A minibinder against methylisocitrate lyase

The binder covers a largely nonpolar surface on methylisocitrate lyase from Piscirickettsia salmonis. This surface takes in one face of a target helix, an exposed strand near the start of the chain and another strand near its end. The binder, a 93-residue miniprotein, lays its first helix across the target's helix and pairs its own first and third strands with the two target strands.

Target sequence: MKFENILSEGCAAPLAILGVVNAYSAMLARDAGAKALYISGSGVAAASYGLPDLGITSLENVLEDVRRISSAVELPLLVDIDTGWGSVFHIQRTVKEMIKAGAAAIHIEDQIEQKRCGHRANKQLVTTEQMIQRLDAVHAANTHNQLFNVSSI

Starting binder: SVEELREAIELHVDFLNRLAEALAEDPESLGEAIASIDDSNPIVRERKRRLRLEPARASDGRDLALLIAPGPDGSEVIVPILDPSSDAYRALQ

This is the structural model for those sequences.
């Protein structure tokens, strides 16, 4: 089932997209009746790597989980790609790799990338122009509209 | 056990679907919709405390609200709310 069909079914009554952390929990969620699954950045960091959700996981960290889960279940996967792990070319690679890994949709944020200067995390947003650049990169790499994109605004 | 984990997942899905239904039915009061969920279970109470809503946009042009909740294992759960004119979406404002 394509991800946009799941969203269309949700117009009359919202439908939960259950977060999963591994192949086993994905199989249980499928058996419990989930129609779509979510792979969150916080879930990858905490459950797969024992890391805090501070933007220190990478594309490859998330791809490993996506591949395991997509191999175990055939439900549509919504994947949290944080800010896209870099600039335009990194975002384009991220989109292409997520398509190959079996993602049906992605969620990209409008936060700045994590600072390295030791400031405590206050949420900071990119400019509208910077967010448009991210979305243009997603669109350019999403040939044939193979992914559905959800973007923070 | 596997049965215990399965039951925990089913209860979690039911909790989030009930929350989404409450928001769709009476979205003008996000706090009231959340409060309507029985939280005698301390796990449910903690999940209610950590709820957040984020505005988003889908690539097909639809505006969304994303209701985000902690899952049973540290993951997050997303409930997309697709009607930007709905009272649930207005509650983000």
């Amino acid at each position: 089932m394509k991800f946009e069909n799941i969203l269309s079914e949700g117009c009359a009554a919202p439908l939960a997209i259950l977060g999963v952390v591994n192949a086993y929990s994905a199989m249980l969620a499928r058996d419990a009746g989930a129609k779509a699954l979510y792979i969150s950045g916080s879930g990858v960091a905490a459950a797969s790597y024992g890391l805090p959700d501070l933007g220190i996981t990478s594309l490859e960290n998330v791809l490993e989980d996506v591949r395991r889960i997509s191999s175990a279940v055939e439900l549509p996967l919504l994947v949290d790609i944080d800010t896209g792990w870099g600039s335009v070319f990194h975002i384009q690679r991220t989109v292409k790799e997520m398509i190959k890994a079996g993602a049906a949709a992605i969620h990209i944020e409008d936060q700045i990338e994590q600072k390295r200067c030791g400031h405590r995390a206050n949420k900071q947003l990119v400019t509208t122009e910077q967010m448009i650049q991210r979305l243009d990169a997603v669109h350019a790499a999403n040939t044939h509209n193979q992914l559905f994109n959800v973007s923070s605004i | 056990s596997v049965e215990e984990l399965r039951e925990a997942i089913e209860l979690h899905v039911d909790f989030l679907n009930r929350l989404a239904e409450a928001l769709a039915e009476d979205p003008e009061s996000l706090g009231e919709a959340i409060a309507s969920i029985d939280d005698s279970n301390p796990i449910v109470r903690e999940r209610k405390r950590r709820l957040r809503l984020e505005p988003a946009r889908a690539s097909d042009g639809r505006d969304l609200a994303l209701l985000i909740a902690p899952g049973p294992d540290g993951s997050e759960v997303i409930v997309p709310i697709l009607d930007p004119s709905s009272d649930a979406y207005r509650a983000l404002q």

All structures and outcomes here are predictions from a structural model, plausible but untested by experiment. Each round makes one substitution in the incumbent, the best design so far, and compares the result with it.

What does L82S do? The binder's L82 lies in a loop just past the third strand and rests against target C11. Predicted binding is improved, and S82 is carried forward. The serine makes no lasting contact with the target, while binder R6, on the first helix, now meets target L28. The leucine's contact is evidently dispensable. A small polar residue may suit this loop better, although the contacts give no clear explanation for the gain.

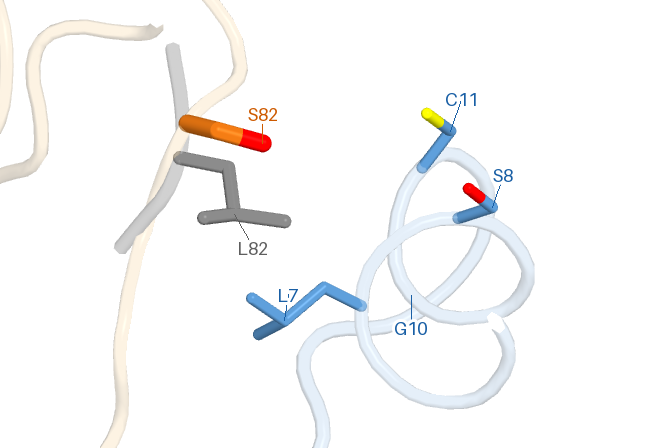
L82S beside target L7, S8, G10 and C11, with the old side chain in gray, the new one in orange and target residues in blue. In every panel, a dashed line is a polar contact in that particular model; the text follows the consensus of the predictions, so the two can differ.

How does the design respond to L66A? Binder L66, in the second strand, only grazes target H107 and V150. The variant underperforms in silico, so the leucine stays. Alanine has no steady contact with the target. Since so little is lost at the interface, the leucine may matter mainly as support for the binder's own sheet, where trimming it could leave a cavity.

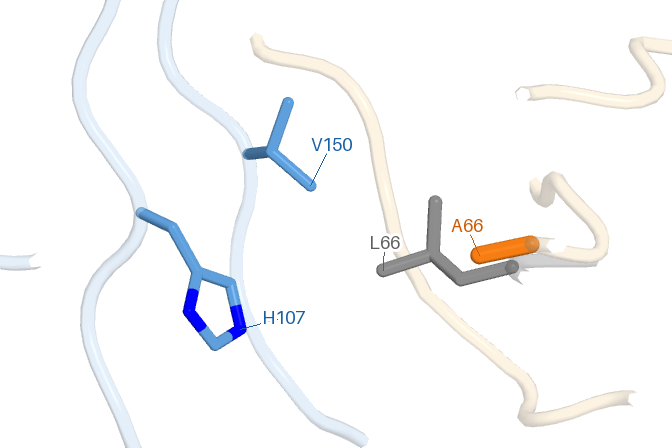
L66A with target H107 and V150.

What follows from D73F? Binder D73 sits in the loop leading into the third strand and, in the incumbent, makes only glancing contact with target V21. Predicted affinity increases, and F73 joins the incumbent. The ring settles against V21. Elsewhere, binder V13 gains a contact with target G33, and binder D60 loses one with target F148. A valine side chain offers a carboxylate no hydrogen bond or countercharge, so a nonpolar neighbor is probably the better match.

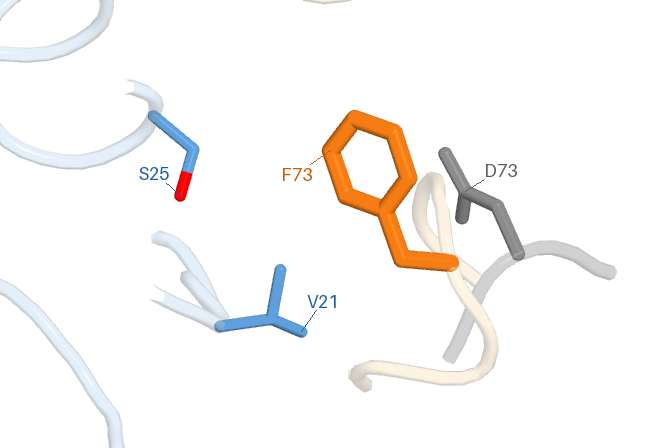
D73F with target V21 and S25.

And L16A, on the first helix? The binder's L16 touches A16 and L18 in the target's strand. This substitution is predicted to be beneficial and is kept. The alanine retains the contact with target L18 and gives up the one with target A16, while binder V13, a turn away, now reaches target L18 and A29. The smaller side chain may allow the helix to sit closer, so that a neighbor does more of the packing.

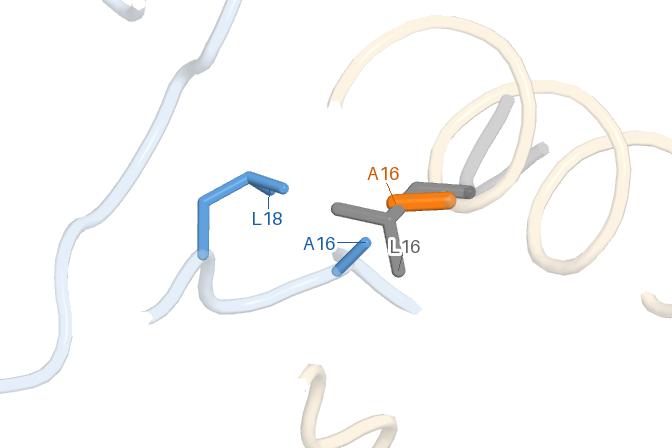
L16A with the target's A16 and L18.

What happens with A56Y? Binder A56, in the first strand, lightly brushes target V150, S151 and I153. Predicted binding is weaker, and the incumbent keeps its alanine. This is despite a hydrogen bond from the tyrosine to target H107 and close contact with H107, V150, S151 and S152. The added contacts do not account for the result. One possibility is that a bulky, mostly nonpolar group fits awkwardly beside the paired strands.

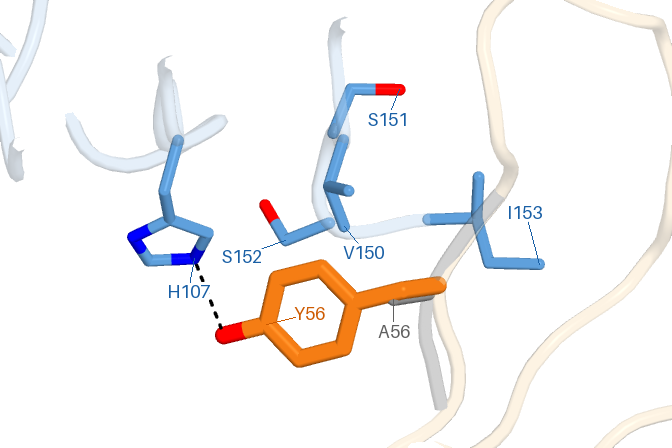
A56Y with target H107, V150, S151, S152 and I153.

How does F73M compare? In the current incumbent, the binder's F73 is only in light contact with target V21. Predicted binding is essentially unchanged, and phenylalanine remains. Methionine lies against the same valine. Taken with the earlier replacement of aspartate, this suggests that the position favors nonpolar character and has no special need for an aromatic ring.

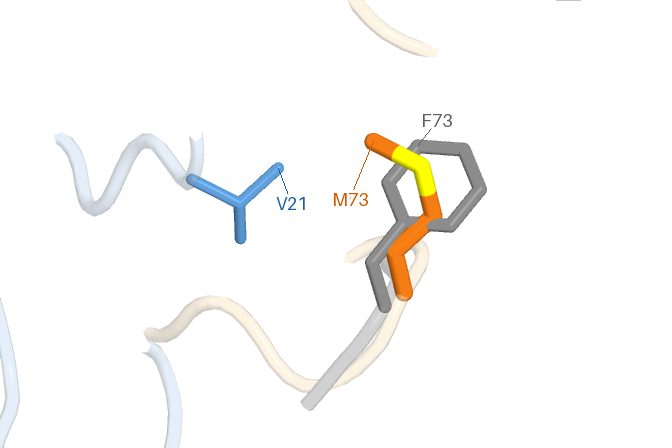
F73M with target V21.

What is the effect of L23Y? Binder L23, toward the end of the first helix, leans on P14 in a target loop. Predicted affinity decreases, so L23 is retained. Tyrosine still touches the proline and binder E76 gains a contact with target Y38, but binder V13 parts from target G33 and binder L64 from target V150. The larger side chain may shift the binder enough to loosen its fit elsewhere.

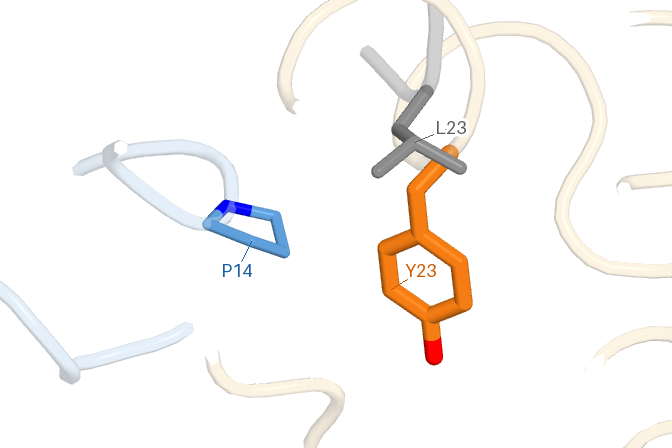
L23Y with target P14.

What about G74D? Binder G74, in the loop before the third strand, just skims target S40 and S42. The substitution is predicted to be neutral and is not adopted. Aspartate contacts target A46, and binder E10 picks up target A32. The loop appears to have room for a side chain, but an alanine offers an acidic group little in return.

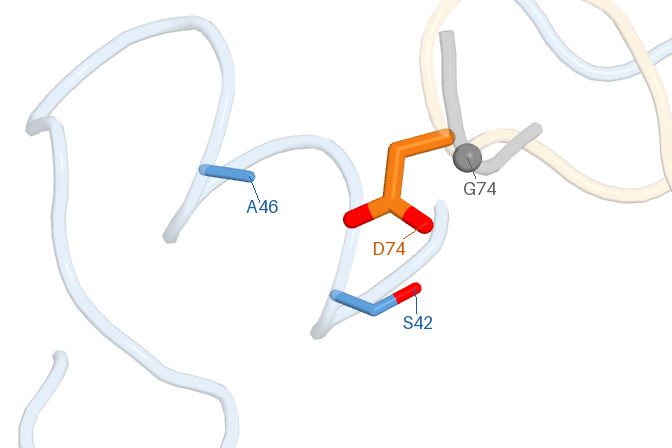
G74D with target S42 and A46.

How does A56L fare? Binder A56 again starts with only faint contacts to target V150, S151 and I153. With leucine, predicted binding is reduced, and the change is discarded. The new side chain presses against target H107 and V150, while binder L64 loses its own contact with V150. Leucine may be displacing an existing partner. As with tyrosine, extra hydrophobic bulk seems a poor fit for this site.

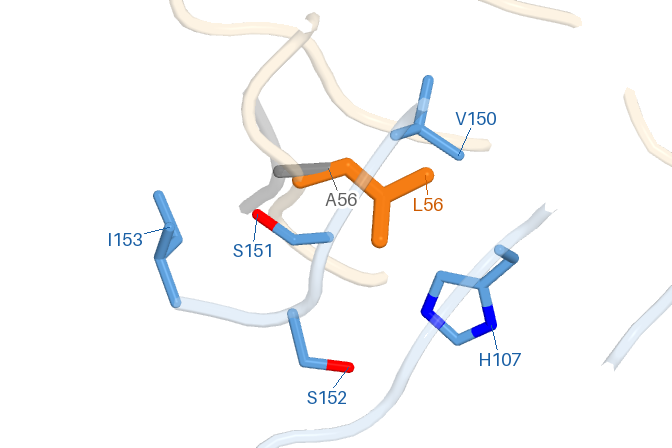
A56L with target H107, V150, S151, S152 and I153.

What comes of L23I? The binder's leucine here rests on target P14. Predicted affinity stays about level, and the incumbent stands. Isoleucine makes the same contact with the proline. The two isomers appear interchangeable whereas tyrosine is not, which points to a preference for a medium-sized aliphatic side chain.

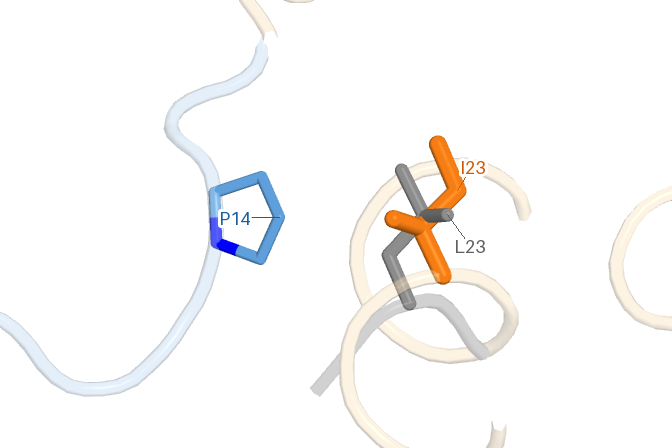
L23I with target P14.

Does E76Q make a difference? Binder E76 belongs to the third strand, and its backbone forms a hydrogen bond with the backbone of target G19. Predicted binding is much the same, so E76 stays. Glutamine preserves that bond and also lies against target Y38. Strand pairing uses main-chain atoms that both residues share, and the negative charge seems to add little in this design.

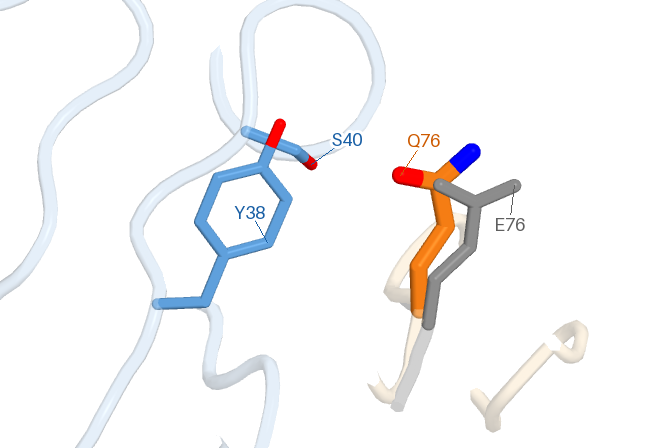
E76Q with target Y38 and S40.

Where does V13I lead? Binder V13, in the middle of the first helix, nestles among target L18, A29, A32, G33 and A34. The variant neither outperforms nor underperforms in silico, and valine is kept. Isoleucine holds on to L18 and A32 only. Along the same helix, binder L5 loses target L28 and binder I9 loses target A29. Meanwhile, the backbone of binder G74 gains hydrogen bonds to target S40 and G43, and binder E76 meets target Y38. The extra carbon appears to tilt the binder, with gains and losses roughly cancelling.

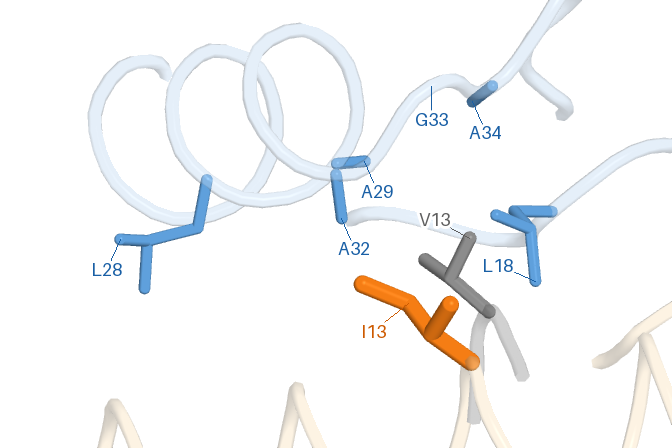
V13I with target L18, L28, A29, A32, G33 and A34.

What does D63E change? Binder D63, in the second strand, has a marginal contact with target I153. The predicted effect on binding is neutral, and the aspartate remains. Glutamate finds no stable partner on the target, and binder P80 loses touch with target L7. Exchanging one acid for another at the rim of the interface probably leaves the important chemistry as it was.

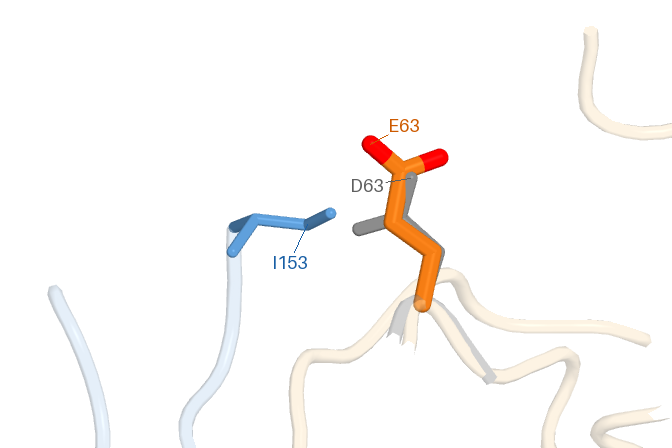
D63E with target I153.

How is V77N received? Binder V77, in the third strand, lies just within reach of target I17 and L18. Predicted affinity shows no real change, and the substitution is left behind. Asparagine contacts target L18 and forms a hydrogen bond to the backbone of target G19. Nearby, binder G74 bonds to target G43 through the backbone, binder E76 meets target Y38 and binder I78 meets target I17. However, binder V13 loses target G33 and A34, and binder L64 loses target V150. A closer fit along this strand may be offset by a looser one elsewhere.

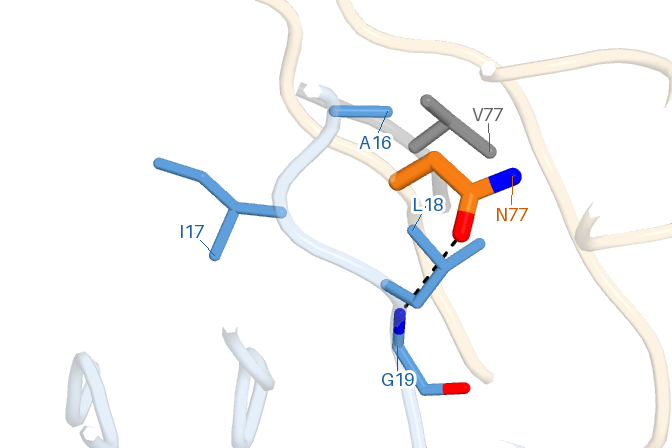
V77N with the target's A16, I17, L18 and G19.

What results from P80L? Binder P80, at the end of the third strand, sits against target L7 and I17. Predicted binding is stronger, and the L80 design becomes the incumbent. Leucine keeps both nonpolar contacts and adds a backbone hydrogen bond with target L15. Proline has no amide hydrogen to donate, so replacing it plausibly extends the strand pairing while still covering the hydrophobic patch. Other contacts shift too: binder E10, A20 and E76 gain target A32, P14 and Y38, respectively, while binder H12 and A16 lose target L18 and binder A24 loses target A13.

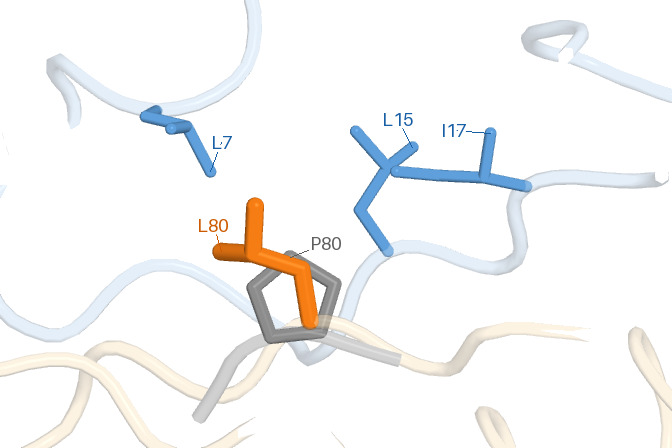
P80L with target L7, L15 and I17.

And what of L80E? The binder's L80 contacts target L7 and I17 and pairs through its backbone with target L15. Glutamate is predicted to be deleterious, so leucine holds its place. The backbone bond survives, but both side-chain contacts disappear. Binder H12 and A16 regain target L18, and binder E76 loses target Y38. The hydrogen bond alone thus seems insufficient to match leucine, whose nonpolar side chain suits L7 and I17 far more naturally than a charged one.

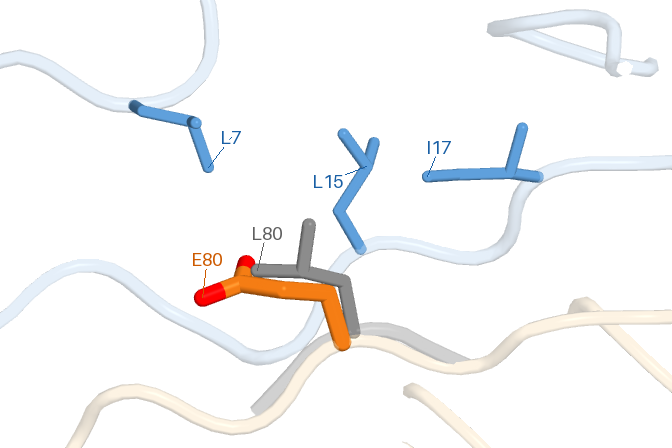
L80E with target L7, L15 and I17.

How does A56E turn out? Binder A56 still makes only slight contact with target V150, S151 and I153. Predicted binding is about unchanged, and alanine stays. Glutamate forms hydrogen bonds to target H107 and the backbone of target S152, and it touches V150 and S152. Elsewhere, binder F73 loses target V21 and binder L80 loses target I17. This partly polar site seems to accept a flexible polar side chain more readily than tyrosine or leucine, but none of the three improves on alanine in silico.

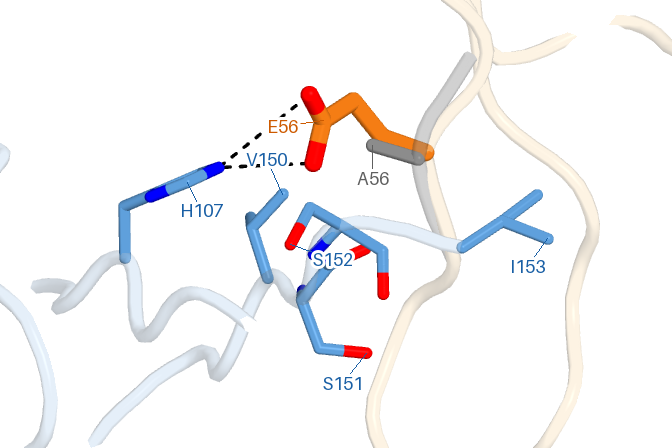
A56E with target H107, V150, S151, S152 and I153.

The best design overall carries L16A, D73F, P80L and L82S. Its predicted binding is much stronger than that of the starting binder, and its interface is modelled with confidence.

Final binder: SVEELREAIELHVDFANRLAEALAEDPESLGEAIASIDDSNPIVRERKRRLRLEPARASDGRDLALLIAPGPFGSEVIVLISDPSSDAYRALQ

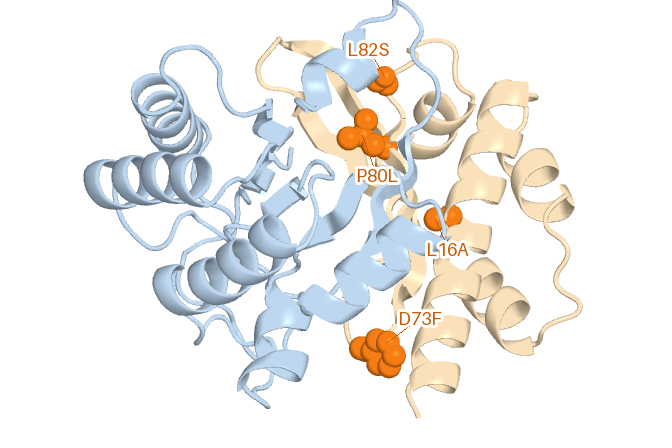
The whole final complex, with the target in pale blue, the binder in pale orange and the side chains that differ from the start as orange spheres.

For this target, the predictions favor strand pairing flanked by well-fitted nonpolar side chains. The backbones of binder E76, I78 and L80 pair with target G19, I17 and L15, and those of binder R57 and S59 pair with target S151 and N149. On the first helix, binder V2, L5, I9 and V13 cover the target surface from Y24 to A34. Alanine is favored over leucine at binder position 16, and leucine or isoleucine at position 23 suits target P14. Position 73 does well with phenylalanine or methionine beside target V21. Position 80 appears to need both a free backbone amide and a hydrophobic side chain for target L7 and I17. Leucine is worth keeping at binder position 66, and serine is preferred to leucine at 82.

The predictions argue against bulky hydrophobic residues at binder position 56, tyrosine at 23, alanine at 66 and acidic residues at 73 or 80. The substitutions tried at binder positions 13, 63, 74, 76 and 77 are tolerated without predicted benefit. A new contact is no guarantee of stronger predicted binding, so each substitution is best judged by how the whole interface responds.